Side-chain preferences of a minibinder against a bacterial DUF1330 domain-containing protein

The site on this bacterial DUF1330 domain-containing protein posed a problem of mixed chemistry. Leucine, alanine and proline offered small nonpolar patches on a mostly helical surface, but they lay among charged side chains of both signs. A binder had to cover the patches while accommodating the charges.

Target sequence: MAVNPTGEALKKFLEEDPGGPVVMLNLLRFAPGGRKPYAEYAREVAKRFSARYGVEVLYAGEGSTALVAEDGQAWDAVMLVRYPSREAFSRMVADPEYREVTGLRTQALTEAVLQATTPWNPGARPREDAG

Starting minibinder, 91 residues: MSEKEKEELRKKNMIEFLEVLFDTIEKVKKGLINLKEFEKNIDELIKKAEKMSPEDASIYLYFALSEMKDAGVDEKFYKLAVKKVEEYLSQ

Computed backbone of the complex, before any changes:
């Protein structure tokens, strides 16, 4: 199970960058006892990398009742993390000091989604393609 | 150079570096590259890193070694990459 981004995914992430801040969706499934190493990982990121790379946790929540979900669609935790740019995220991931702590994330998780998002106004009228 | 232009250049350098790295790893895994050709690709990675700041070059070259290790690149290829990267960075 992949819980860390691959080089190919990272390349695509940078190629598809519209510019500006990115909010990364994290959907997490913990290994047995994984909450403890994940908490340590999060503290290390907050302490060592957040100021340098502009990491901002917008939301963190434990998974609760999955009112609408199929098998595998319920998660143990959800996080929304904002970075000032896709380049900033990529530099943090590549940083040897950051990679010293990724073992904690790998130990903590059996499964994860890490997905970039861009701003969306769901109530706005869709842009029509007039050609 | 503006801060936005500097950001775009760093992003372009990262994309190009990853392209060479990813293509090289795939060729090794598929048995499409011998050790001599692999060494040329490592030299190319180092050349792309030379266009970066010293700090960025170190970051990206160590990232490349880590990615090769995680991908399970055969030991003889990995050891050659480590040797060449460490020789460059010790300069």
């Amino acid at each position: 199970m992949a819980v860390n981004p691959t080089g190919e995914a990272l390349k695509k992430f940078l190629e598809e960058d519209p510019g500006g801040p990115v909010v990364m969706l994290n959907l997490l499934r913990f290994a047995p006892g994984g909450r403890k190493p994940y908490a340590e990982y999060a503290r290390e990121v907050a302490k060592r990398f957040s100021a340098r790379y502009g990491v901002e946790v917008l939301y963190a929540g434990e998974g609760s009742t999955a009112l609408v979900a199929e098998d595998g669609q319920a998660w143990d935790a959800v996080m929304l993390v904002r970075y000032p740019s896709r380049e900033a995220f990529s530099r943090m991931v590549a940083d040897p000091e950051y990679r010293e702590v990724t073992g904690l994330r790998t130990q903590a998780l059996t499964e994860a989604v890490l997905q970039a998002t861009t701003p969306w106004n769901p109530g706005a009228r869709p842009r029509e393609d007039a050609g | 150079m503006s801060e936005k232009e500097k950001e775009e250049l760093r992003k372009k350098n990262m994309i190009e570096f990853l392209e060479v790295l990813f293509d090289t790893i795939e060729k090794v895994k598929k048995g499409l590259i011998n050790l001599k050709e692999f060494e040329k690709n490592i030299d190319e990675l180092i050349k792309k890193a030379e266009k970066m700041s010293p700090e960025d070059a170190s970051i990206y070259l160590y990232f490349a070694l880590s990615e090769m290790k995680d991908a399970g690149v055969d030991e003889k290829f990995y050891k050659l990459a480590v040797k060449k990267v460490e020789e460059y960075l010790s300069q």

Every structure and every effect on binding described here was computed, and none was measured in an experiment.

Binder helix 1 lay along the target stretch from E8 to D17, and binder helix 3 faced target A94, P96 and R99. Below, target residues are always marked as such, and all others belong to the binder. Each step was compared with the working design, meaning the best one up to that point.

1. I15L left predicted affinity about the same and was not kept. On helix 1, leucine lay against target K11, L14 and E15, as isoleucine had. M14 gained a contact with target R91, but L18 lost target L10 and D56 came near the like charge of target E87, so small gains and losses may have cancelled.

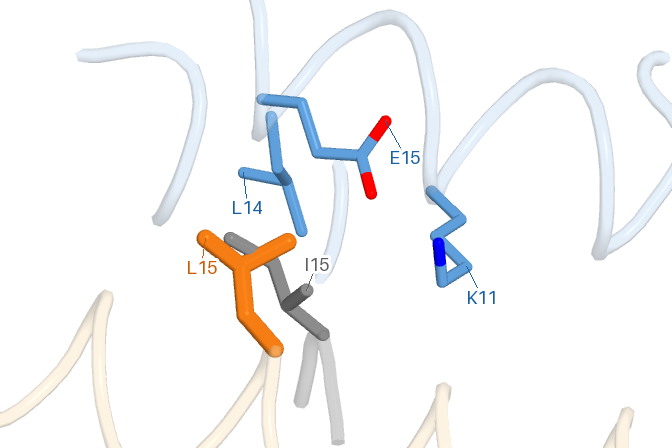
I15L beside target K11, L14 and E15, with the old side chain in gray, the new one in orange and target residues in blue. The close-ups each come from a single predicted structure, whose polar contacts are dashed; some don't hold up in repeat predictions, and the text doesn't count them.

2. Y62F was expected to make little difference, and tyrosine stayed. Either ring at this helix 3 position rested on target P96, which suggested that the hydroxyl added little.

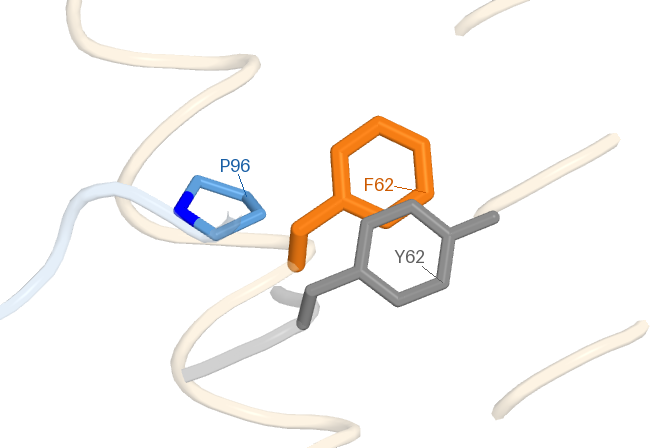
Y62F next to target P96.

3. With L18K, predicted affinity decreased sharply, and the change was dropped. The helix 1 leucine had nestled against target L10 and K11, whereas the variant could not be placed reliably on the target. Lysine probably brought a charge into a nonpolar contact, right beside another lysine.

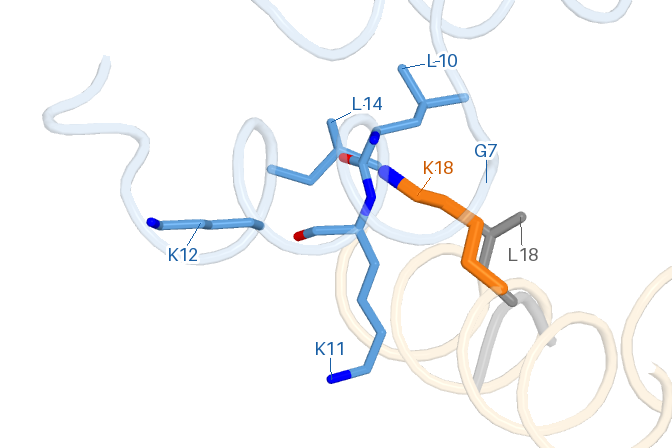
L18K laid onto the earlier design's pose, with target G7, L10, K11, K12 and L14.

4. F22E was expected to help and entered the working design. Phenylalanine on helix 1 had touched target E8, and glutamate reached target G7 as well. Elsewhere, M14 met target R91, E55 formed a salt bridge with that arginine, and F63 reached target G7. These additions apparently outweighed placing one carboxylate near another on target E8.

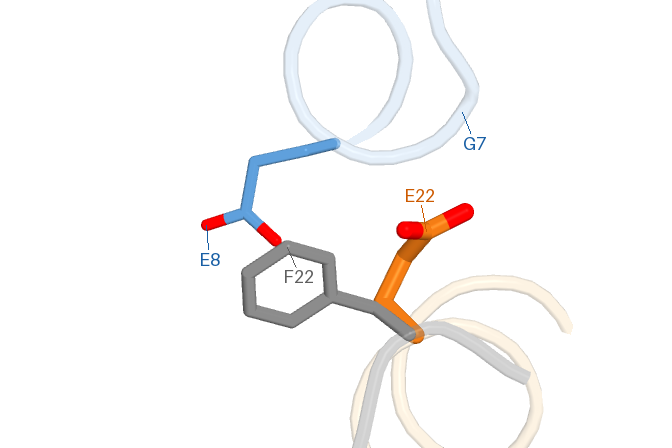
F22E with target G7 and E8.

5. I15L, now made alongside E22, decreased predicted affinity and was set aside. Leucine kept isoleucine's contacts with target L14 and E15 and added target K11, but Y60 lost a hydrogen bond to target S90. The cost of this previously neutral change may therefore have arisen elsewhere in the interface.

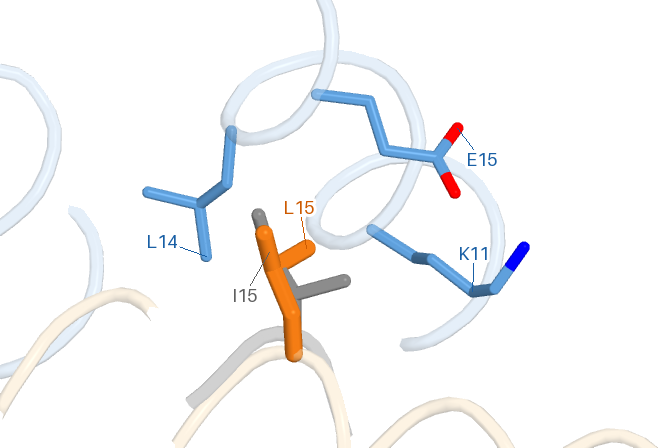
I15L against target K11, L14 and E15.

6. M14R/E19Y was expected to hurt greatly, so neither change was kept. On helix 1, M14 had touched target L14, E87 and R91, and E19 had touched target K11. No dependable bound arrangement emerged for the variant. Arginine may have been repelled by target R91, but its effect could not be separated from the tyrosine's.

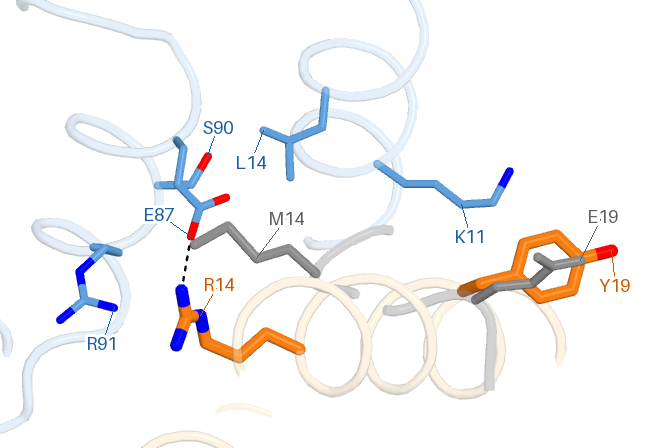
M14R/E19Y among target K11, L14, E87, S90 and R91.

7. I15Y/F63V brought a large decrease in predicted affinity and was discarded. I15 had contacted target L14 and E15, while F63 on helix 3 had spanned target G7, L10, A94 and R99. The variant's position on the target was uncertain. Crowding by tyrosine, a gap left by valine, or both could have been responsible.

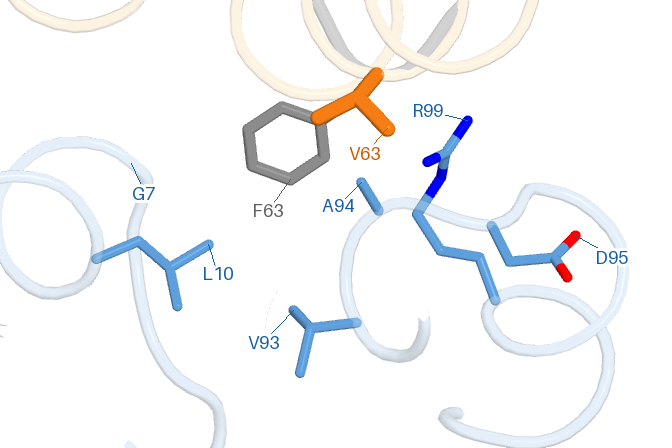
F63V superimposed on the earlier design's pose, with target G7, L10, A94 and R99.

8. After Y60L/Y62R, predicted affinity was roughly level, and the working design stood. Y60 on helix 3 had hydrogen-bonded to target S90 and leaned on target A94, which leucine only grazed. Arginine, however, lay against target P96 more fully than Y62 had, and E7 gained a hydrogen bond to target S85. These and other shifts around target E87 and R91 may have balanced out.

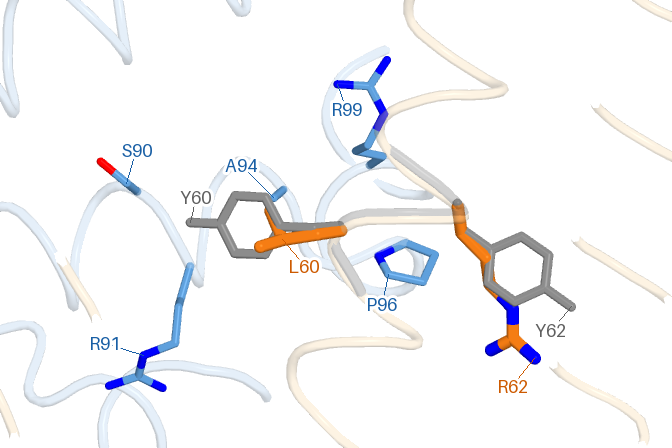
Y60L/Y62R near target S90, R91, A94, P96 and R99.

9. K11F was expected to hurt severely and was not adopted. This helix 1 lysine had lain against target L14 and formed a salt bridge with target D17. The variant had no trustworthy placement, plausibly because phenylalanine could offer nonpolar surface but no partner for the aspartate.

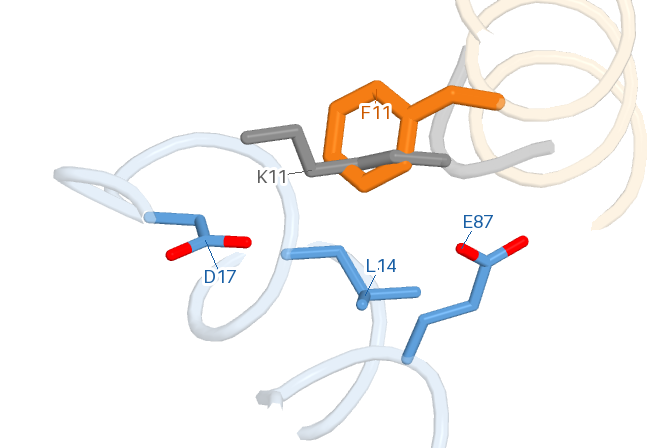
Binder K11F with target L14, D17 and E87.

10. E19S/I59N increased predicted affinity, and both changes were carried forward. Serine still touched target K11, while asparagine on helix 3 kept target A94 and P96 and added target D95. A polar amide may have suited that partly charged surface, but neither change was tested alone. Several contacts also disappeared, including the hydrogen bond from S66 to target R99, so the gain was only partly explained.

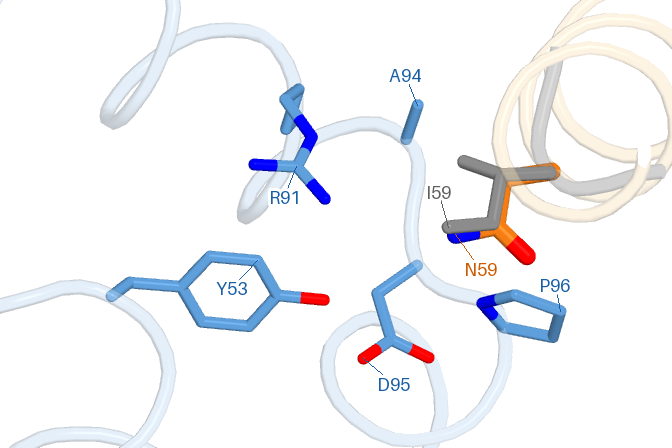
I59N beside target R91, A94, D95 and P96.

11. The reversal E22F was expected to hurt, and glutamate remained. Both side chains touched target G7 and E8, but only glutamate hydrogen-bonded to the backbone of target E8. S19 also lost target K11. Exposed backbone NH groups at the start of a helix often favor a carboxylate, which would fit both this result and step 4.

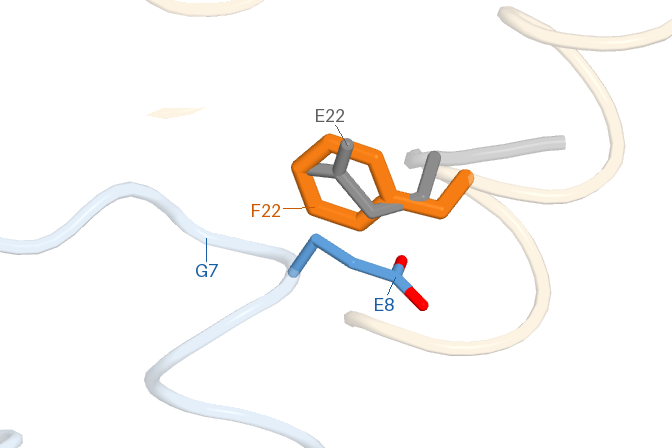
E22F facing target G7 and E8.

12. M14D decreased predicted affinity steeply and was rejected. Methionine had rested on target E87 and R91, whereas aspartate only brushed target L14 and E87. E22 gained a salt bridge with target K11 but lost its backbone hydrogen bond and its contact with target G7. Aspartate was probably too short, and poorly suited to an acidic neighbor.

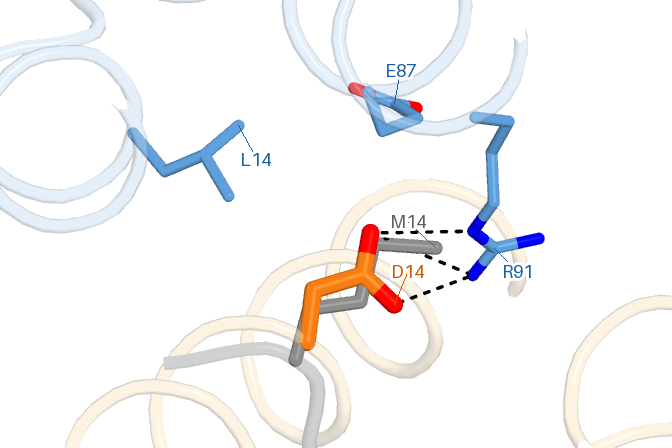
M14D with target L14, E87 and R91.

13. F63I was expected to hurt a great deal, so phenylalanine stayed. Of the ring's contacts with target G7, L10, A94 and R99, isoleucine retained only the alanine, and Y60 lost its hydrogen bond to target S90. A smaller, branched side chain seemed unable to bridge the two target segments, consistent with step 7.

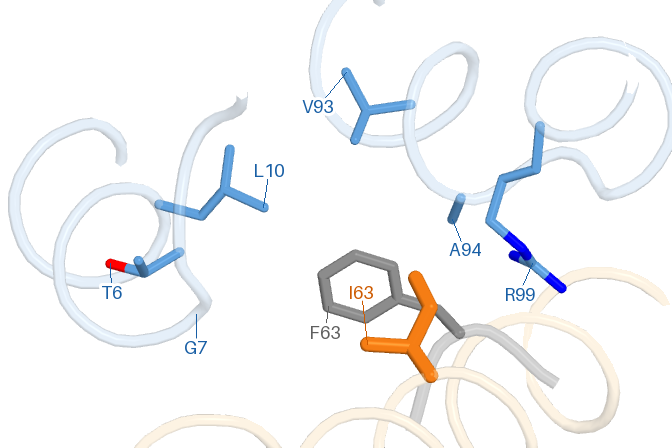
F63I among target T6, G7, L10, V93, A94 and R99.

14. With I15K/E67M, predicted affinity decreased greatly, and the pair was dropped. Lysine still touched target L14 and E15. Methionine on helix 3 still touched target T6 but lacked glutamate's hydrogen bond to the backbone of target G7. Binder K11 also lost its packing against target L14 and D17, and E22 lost target G7. Either change could have loosened the fit.

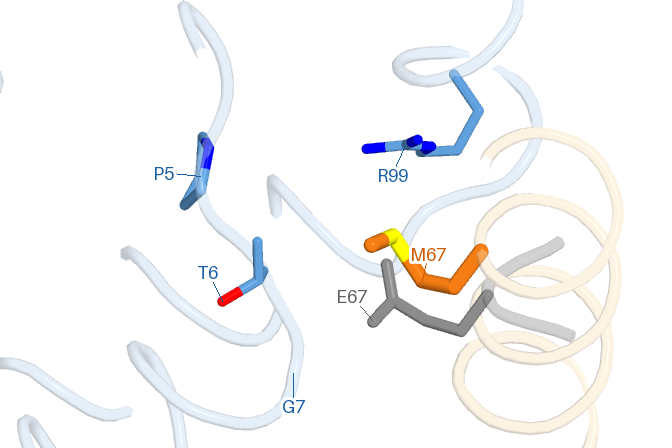
E67M near target P5, T6, G7 and R99.

15. Y60W increased predicted affinity and joined the working design. Tryptophan gave up the hydrogen bond to target S90 but lay against target L10, S90 and A94. M14 also regained target L14, and L18 reached target G7. The larger ring probably covered enough nonpolar surface to repay the lost bond.

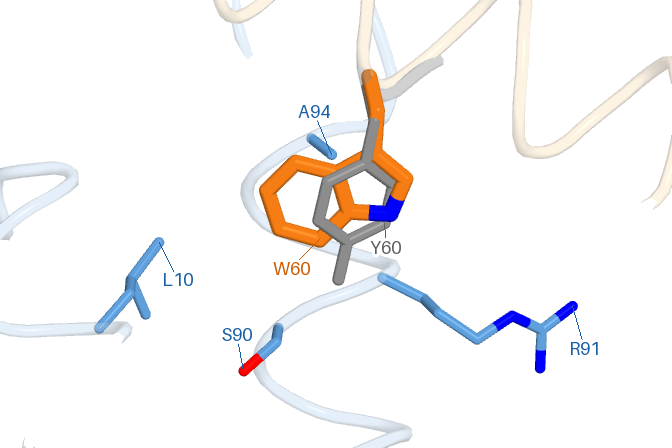
Y60W with target L10, S90, R91 and A94.

16. E7D/L18I was expected to hurt and was not kept. Position 7 on helix 1 remained an acid close to target E87. Isoleucine kept leucine's contacts with target G7 and K11 but lost target L10, as did W60, and D56 approached the like charge of target E87. Uncovering target L10 was a plausible cause, although the two changes were not separated.

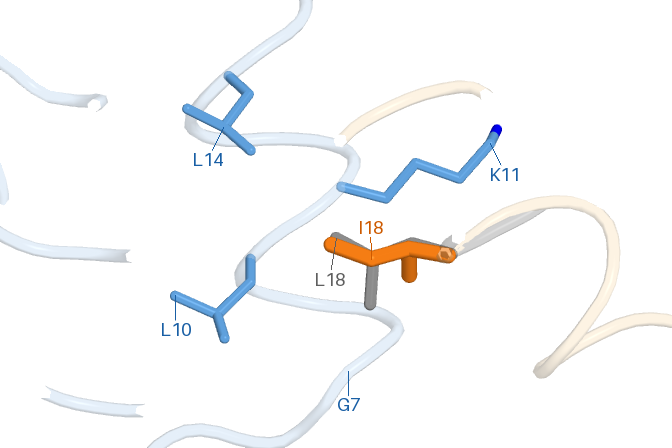
L18I beside target G7, L10, K11 and L14.

The best design was the one from step 15. It carried E19S/F22E/I59N/Y60W, and its predicted affinity was far above that of the start, with a confidently modelled interface.

Final sequence: MSEKEKEELRKKNMIEFLSVLEDTIEKVKKGLINLKEFEKNIDELIKKAEKMSPEDASNWLYFALSEMKDAGVDEKFYKLAVKKVEEYLSQ

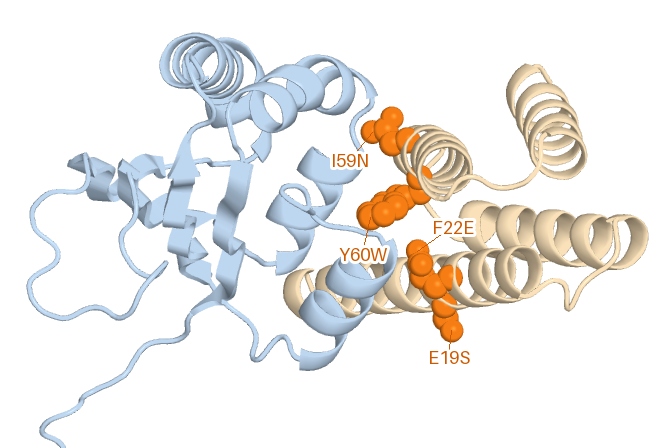
The whole final complex, with the target in pale blue, the binder in pale orange and side chains that differ from the start as orange spheres.

Overall, the predictions favored a nonpolar center in which L18, W60 and F63 converged on target L10, the two rings also covered target A94, and M14 and I15 lay against target L14. Around it they favored specific polar partners: binder K11 for target D17, and E22 and E67 for the backbone at target E8 and G7. R10 and D70 formed salt bridges with target E87 and R99 but were never varied. S19 and N59 were favored as a pair, and position 62 appeared tolerant. The changes to avoid, by these predictions, were a charge at position 14 or 18, a smaller branched side chain at 63, and phenylalanine in place of binder K11 or E22.